# Designing a minibinder against a DUF721 domain

The most distinctive residue at this site is a phenylalanine on one of the target's helices, with a methionine and several charged side chains nearby. The target is a DUF721 domain-containing protein from unclassified Ignavibacteriota, possibly just one domain of it, and the binder is a helical design of 67 residues.

Target sequence: MALDREPQDINSLFDSMPNKFNLAEKRIIVDLRNNIKEIISESFSKSVVIYDLKNGKLILKVSNPVWKTEIQLRKEQIVEKFNAYLGANIIKNIVLH

Starting binder: SSGSALSRRLRAFVRRYLQFPRRIRREIFLSLSRRQRRRFLREHREVVREEGLEEFAGELEEIMAEQ

The predicted pose of the binder on its target:
Amino acid sequence: MALDREPQDINSLFDSMPNKFNLAEKRIIVDLRNNIKEIISESFSKSVVIYDLKNGKLILKVSNPVWKTEIQLRKEQIVEKFNAYLGANIIKNIVLH
Amino acid sequence: SSGSALSRRLRAFVRRYLQFPRRIRREIFLSLSRRQRRRFLREHREVVREEGLEEFAGELEEIMAEQ
């Protein structure tokens, strides 16, 4: 007879937490997308799409090569703007897709 | 104990949890049962202590006290 070696409430925590984190990341992505003009300015926002956020890595899709270069040069400032908006140091780096 | 496989797995969840804004951290924590909150709180304390994350110290205790 096989017995469950972990308490049932702890096992359900392992099952539920990844989904809760995935939902939370999607909520953050939606929030950033809705407010990107306020966060990084209107001119940058026209060429920048929030593609994904995973484990502190913010993935941006940038359609204009000139803006891509500008974002690379200002990565730290842009991280600070996003984190200030979010109220926490959530974003560790930016990756341009 | 801090070295168990169960504790290591829960601490990985804590570390990911800490990446979220406070408003979302509160919602995630409050979605847990009372028994889950107690276990999560223990592991949160250990992560905060081990990594010197003073800005998070006492946060879950405050949330529980508000309930």
């Amino acid at each position: 007879m096989a017995l469950d070696r972990e308490p049932q409430d702890i096992n359900s925590l392992f099952d539920s937490m990844p989904n809760k984190f995935n939902l939370a990341e999607k909520r953050i992505i939606v929030d950033l997308r809705n407010n990107i003009k306020e966060i990084i300015s209107e001119s940058f926002s026209k060429s920048v799409v929030i593609y994904d956020l995973k484990n502190g890595k913010l993935i941006l899709k940038v359609s204009n090569p000139v803006w891509k270069t500008e974002i690379q040069l200002r990565k730290e400032q842009i991280v600070e703007k996003f984190n200030a908006y979010l109220g926490a140091n959530i974003i560790k780096n930016i990756v341009l897709h | 104990s801090s070295g168990s496989a169960l504790s290591r797995r829960l601490r990985a969840f804590v570390r990911r949890y800490l990446q979220f804004p406070r408003r979302i951290r509160r919602e995630i924590f409050l979605s847990l049962s009372r028994r889950q909150r107690r276990r999560f709180l223990r592991e949160h304390r250990e992560v905060v202590r081990e990594e010197g994350l003073e800005e998070f110290a006492g946060e879950l205790e405050e949330i529980m006290a508000e309930q």

The structures and binding outcomes here all come from prediction, and none has been measured.

That phenylalanine is target F21, surrounded at the start by binder F13, R16, Y17, F20 and I28. Binder helix 1 runs along target I10, L13 and F14 toward it, helix 2 faces target K20 and R27, and helix 3 lies beside target D9 through L13. Each mutant is made from the best design so far and compared with it.

## The target's D9 to F14 stretch

R35G, in binder helix 3, is predicted to be harmless. The arginine only grazes target D9, as does the glycine, so there seems to be little to lose in this setting. With no gain either, the starting design stays.

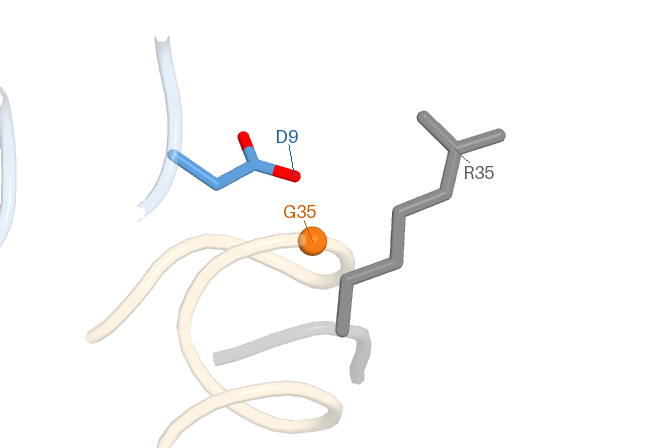
R35G beside target D9, with the old side chain in gray, the new one in orange and target residues in blue. Here and below, any dashes link polar atoms that lie close in one sampled model; the discussion ignores those that don't recur across predictions.

The next mutant pairs I28L in helix 2 with Q36M in helix 3, and the predicted effect is strongly negative. Binder L28 keeps the isoleucine's contacts with target M17 and F21 and adds K20. Binder Q36 hydrogen bonds to target S12 and the backbone of D9, whereas methionine only rests against D9 and L13. Those lost bonds are a plausible cause, but this mutant cannot separate the two mutations. Neither is kept.

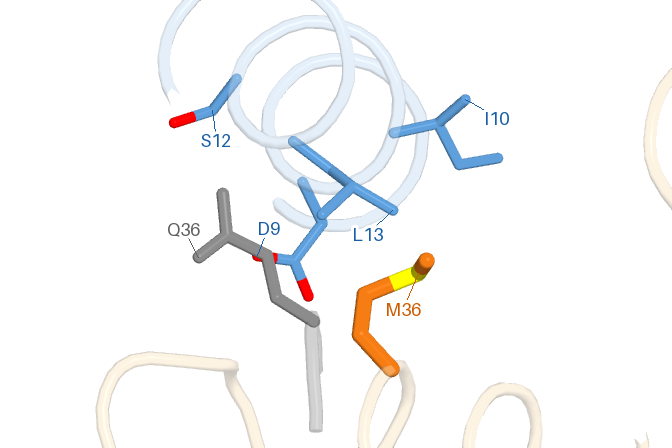
Q36M with target D9, I10, S12 and L13.

In helix 1, L6M is computed to be neutral. Leucine and methionine both lie against target I10 and F14, and either can supply the greasy surface those residues suit. Binder L6 stays.

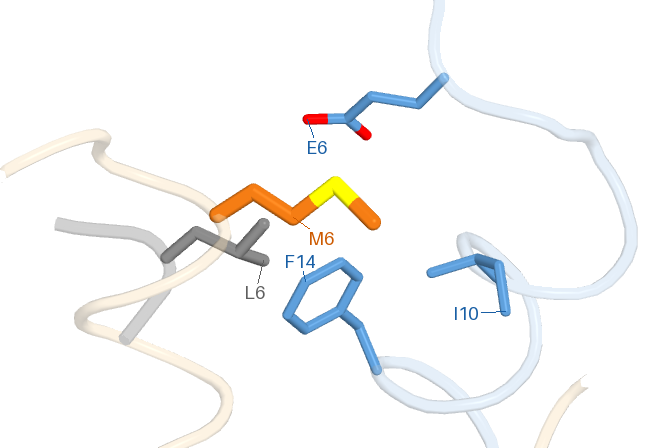
L6M with target E6, I10 and F14.

An aromatic ring at the same position, L6F, also makes no real predicted difference and is not adopted. It meets the same target I10 and F14, which suggests this spot accepts several hydrophobic shapes without rewarding extra size.

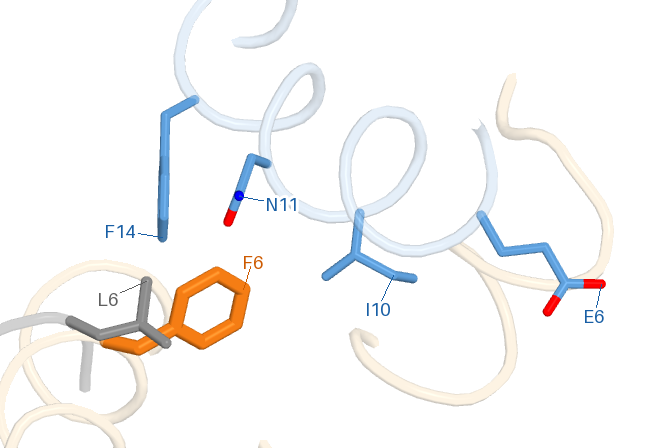
L6F with target E6, I10, N11 and F14.

## Around target K20 and F21

L32W, in the loop between binder helices 2 and 3, is computed to be unfavorable. Tryptophan contacts target L13 just as leucine does, and neighboring binder S31 now leans on target K20. These contacts don't explain the drop, though a large, rigid ring may fit the loop poorly. The leucine remains.

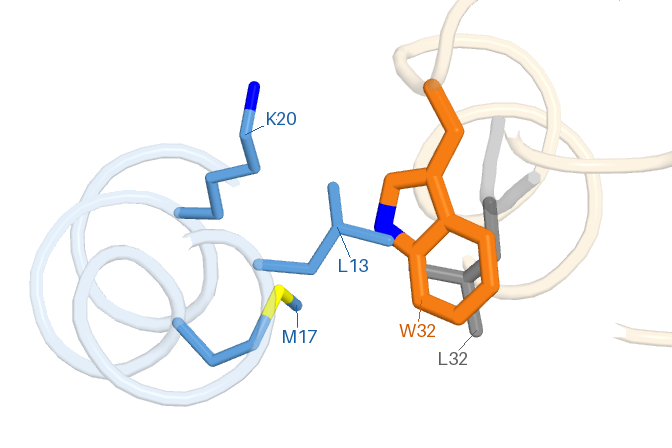
L32W with target L13, M17 and K20.

On its own, I28L is predicted to be harmless. The helix 2 side chain trades target M17 for K20 while staying against F21, and the mutation is not carried forward. This points to Q36M, alone or in combination with I28L, as the source of the earlier large loss.

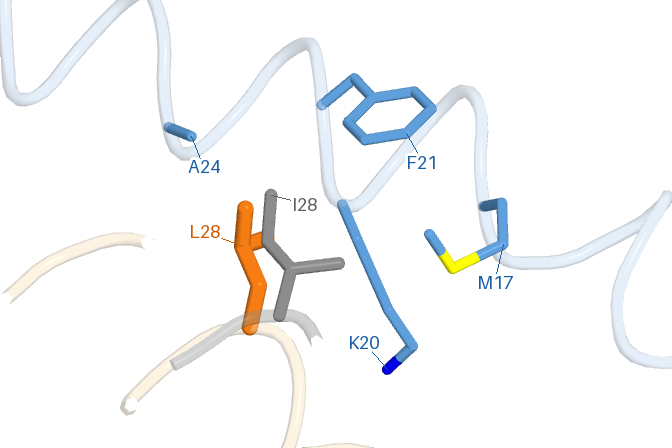
I28L with target M17, K20, F21 and A24.

For Q19S, at the end of helix 1, the predicted effect is negligible. Glutamine only brushes target N55, G56 and I90, and serine has similarly faint contact with N89 and I90. Neither appears to hold these target loops firmly at this stage, and binder Q19 stays.

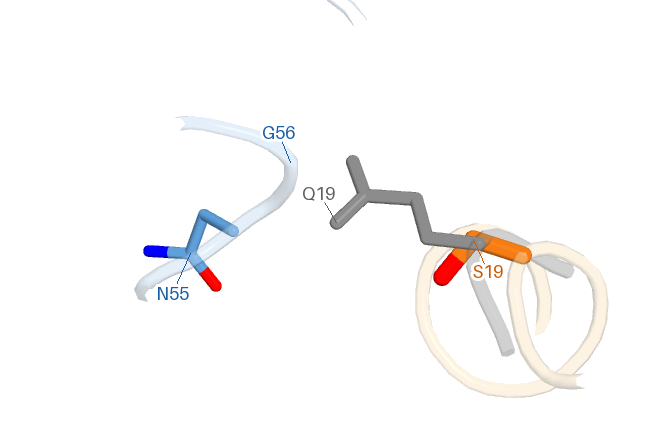
Q19S near target N55 and G56.

R16K, also in helix 1, is computed to be neutral. Arginine lies on target F21 and forms a salt bridge with E25, but also sits near the like-charged K54. Lysine keeps only the F21 contact. Either the bridge is worth little or its loss is offset by less repulsion, and the arginine is retained.

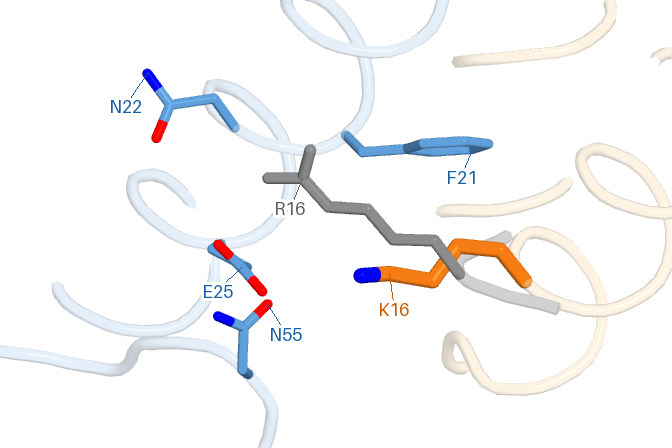
R16K with target F21, N22, E25 and N55.

Back in the loop, L32F is predicted to be harmful. Phenylalanine reaches beyond target L13 to M17 and K20, and new hydrogen bonds appear elsewhere. However, binder L10 and F13 both lose target F14, and binder F13 also loses P18. The ring may gain its local contacts at the expense of helix 1. Both aromatics tried here fare worse than leucine, so the starting design still stands.

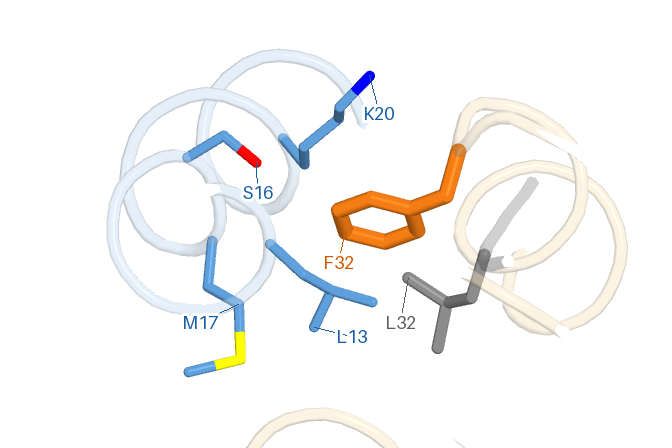
L32F with target L13, S16, M17 and K20.

## Charged and aromatic positions across the interface

S7A in helix 1 and E27D in helix 2 come together, and their predicted effect is positive. Neither serine nor alanine at binder position 7 has a lasting target contact, and binder D27 forms the same salt bridge with target R27 as the glutamate. The contacts offer no clear explanation. Alanine may stabilize the helix, or the shorter acid may hold the bridge with less freedom, but neither mutation can be credited alone. Both enter the best design so far.

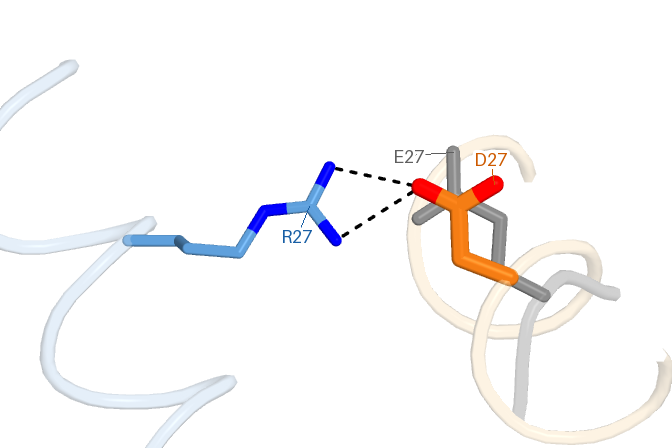
E27D facing target R27.

R39I, in helix 3, is computed to be favorable. Arginine contacts only target I10, while isoleucine nestles against E6, D9, I10 and L13. A compact, branched hydrocarbon probably suits the nonpolar I10 and L13 better than a long charged chain does. Elsewhere, binder F13 picks up target P18 and binder P21 reaches A88. The mutation is kept.

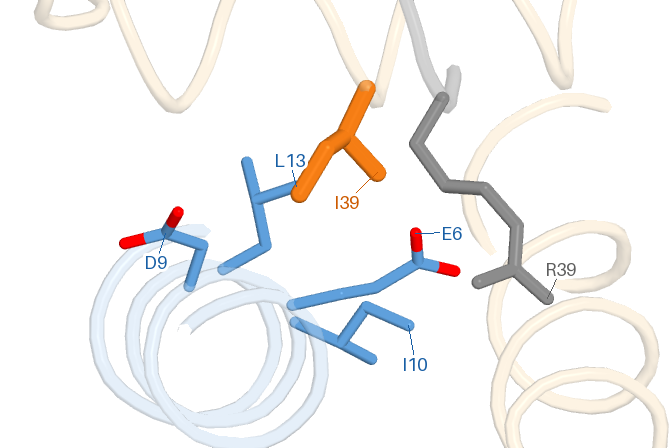
R39I with target E6, D9, I10 and L13.

The helix 1 mutation R16W is predicted to be helpful. In the best design so far, arginine lies on target F21, pairs with E25 and hydrogen bonds to N55. Tryptophan gives up the polar bonds and spreads across F21, N55 and I90, while binder P21 gains target L86. Since lysine also loses the salt bridge without cost, covering this surface with a broad ring appears to be worth more than pairing charges. Binder W16 is carried forward.

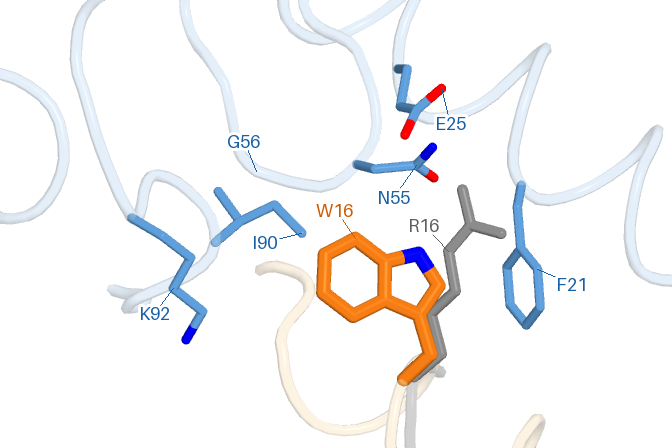
R16W with target F21, E25, N55, G56, I90 and K92.

One position along, Y17V is computed to be highly unfavorable. Tyrosine rests on target F21, and with valine the binder cannot be placed with any confidence, so there are no new contacts to interpret. The short side chain may fail to reach F21, or the ring may also support the binder's own fold. Binder Y17 stays.

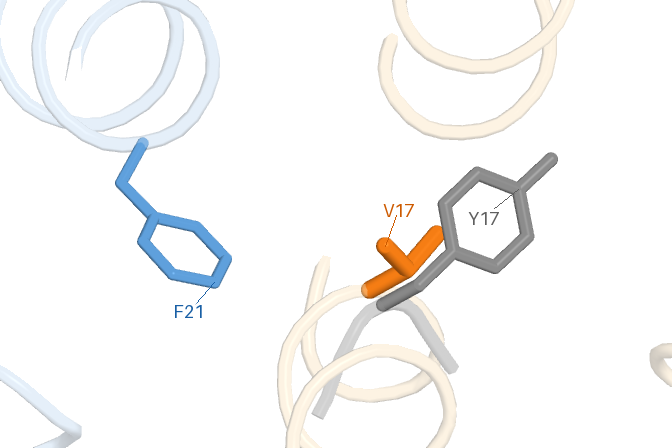
Y17V beside target F21.

## The flanks of helices 1 and 3

With A7M in helix 1, the predicted effect is strongly negative. Methionine, like alanine, hardly reaches target I10, and the main changes are elsewhere. Binder L10 loses target L13, W16 loses N55 and Q19 loses I90, despite new contacts from binder P21 and I28. A longer side chain may push helix 1 out of position, so alanine is retained.

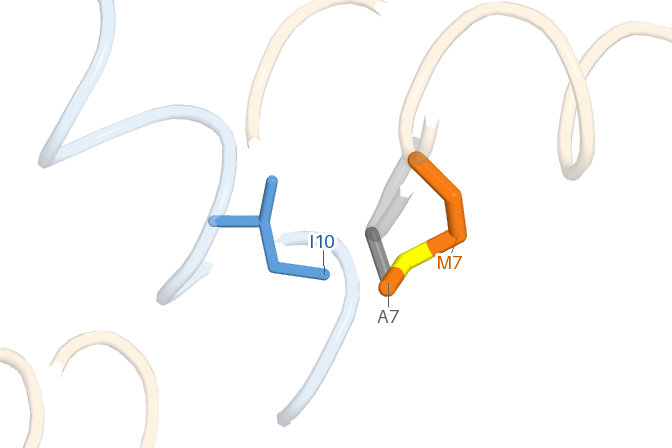
A7M near target I10.

R35K, in helix 3, is predicted to be harmful. Binder R35 now lies against target D9, with the like-charged R5 close by. Lysine loses the D9 contact but remains near R5, perhaps keeping the repulsion without the compensation. That would fit the earlier tolerance of glycine, which has no charge, although that mutant has a different background. The arginine stays.

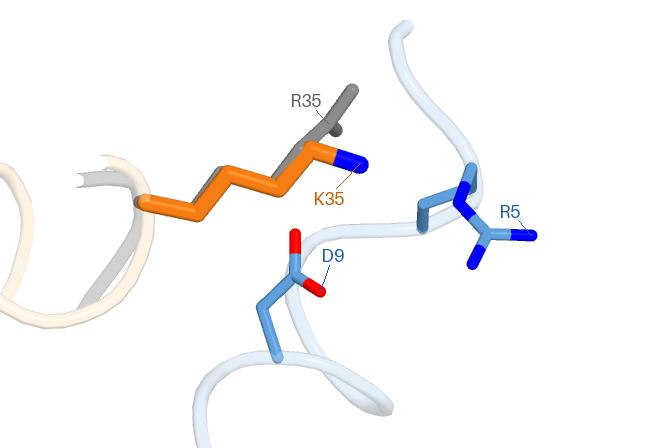
R35K with target R5 and D9.

Combining W16E in helix 1 with D27E in helix 2 is computed to be unfavorable. Binder E16 still touches target F21, but loses N55 and I90 and brings a negative charge close to E25. Binder E27 preserves the salt bridge with target R27. Position 16 is the likelier cause, though D27E reverses part of an earlier favorable pair and may contribute. Neither mutation is kept.

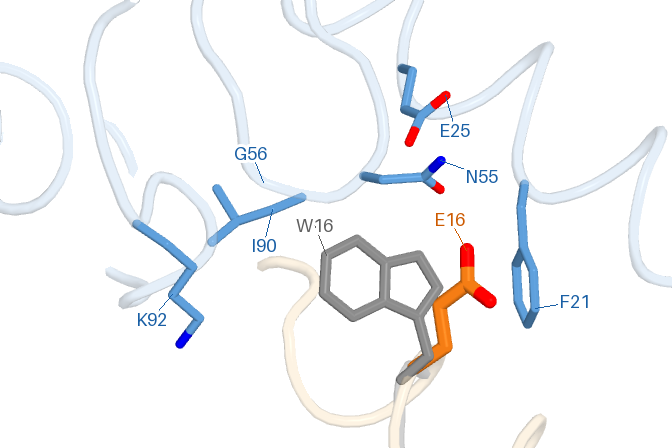
W16E with target F21, E25, N55, G56, I90 and K92.

Further along helix 3, R42H is predicted to be very harmful. Arginine forms a salt bridge with target E6, while the shorter, mostly uncharged histidine makes no stable target contact. Binder R35 also loses target D9, and across the interface binder Q19 loses its hydrogen bond to K92 and P21 leaves L86. The bridge may therefore help set the binder's overall position, and R42 is retained.

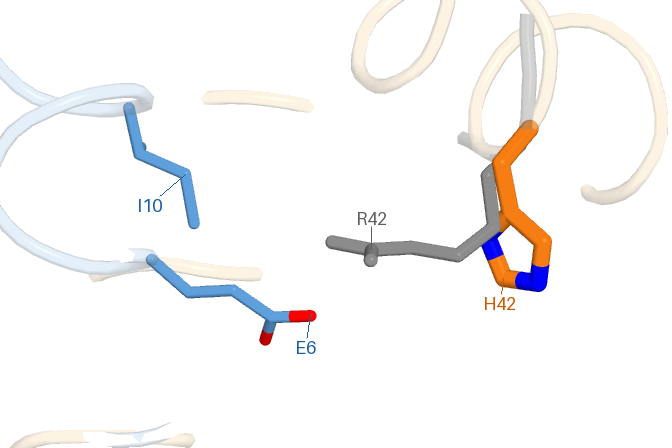
R42H with target E6 and I10.

For I39E, in the same helix, the predicted effect is negative and large. Isoleucine sits snugly on target D9, I10 and L13, whereas glutamate only skims L13 and F14. Binder L10, W16 and Q19 lose contacts too. A carboxylate is probably a poor match for a greasy patch bordered by the acidic target E6 and D9. Isoleucine, which fares better than either charged residue here, stays.

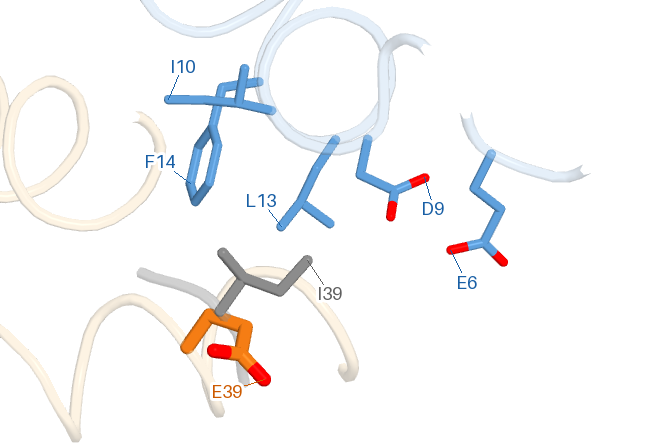
I39E with target E6, D9, I10, L13 and F14.

## The whole complex

The best design overall carries S7A, R16W, E27D and R39I. It is predicted to bind far better than the starting design, and its interface is modelled with confidence.

Final binder: SSGSALARRLRAFVRWYLQFPRRIRRDIFLSLSRRQRRIFLREHREVVREEGLEEFAGELEEIMAEQ

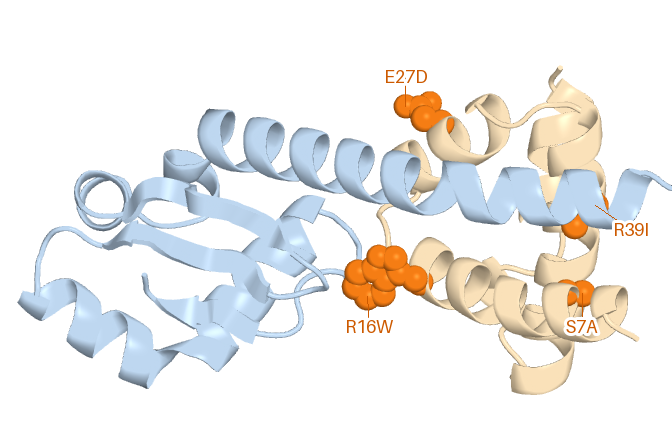
The final complex, with the target in pale blue, the binder in pale orange and the side chains that differ from the start as orange spheres.

## What this target wants from a binder

The predictions favor aromatic side chains around target F21. Binder Y17 appears especially important, and W16 extends the contact to target N55 and I90. Binder F13 and F20 complete this cluster, although neither is mutated here.

Along target I10, L13 and F14, the predictions favor hydrophobic residues of suitable size: isoleucine at binder position 39, leucine at 32, and leucine, methionine or phenylalanine at 6. Position 7 appears to need a small residue.

Around that core, the favored polar partners are binder R42 for target E6, an acid at binder position 27 for target R27, and probably binder Q36 for target S12. Arginine is preferred over lysine at binder position 35.

The predictions argue against charge at binder position 39, aromatic rings at 32, a long side chain at 7, valine at 17, histidine at 42 and probably an acid at 16. They also suggest judging each mutation across the whole interface, since several unfavorable ones disturb contacts far from the mutated residue.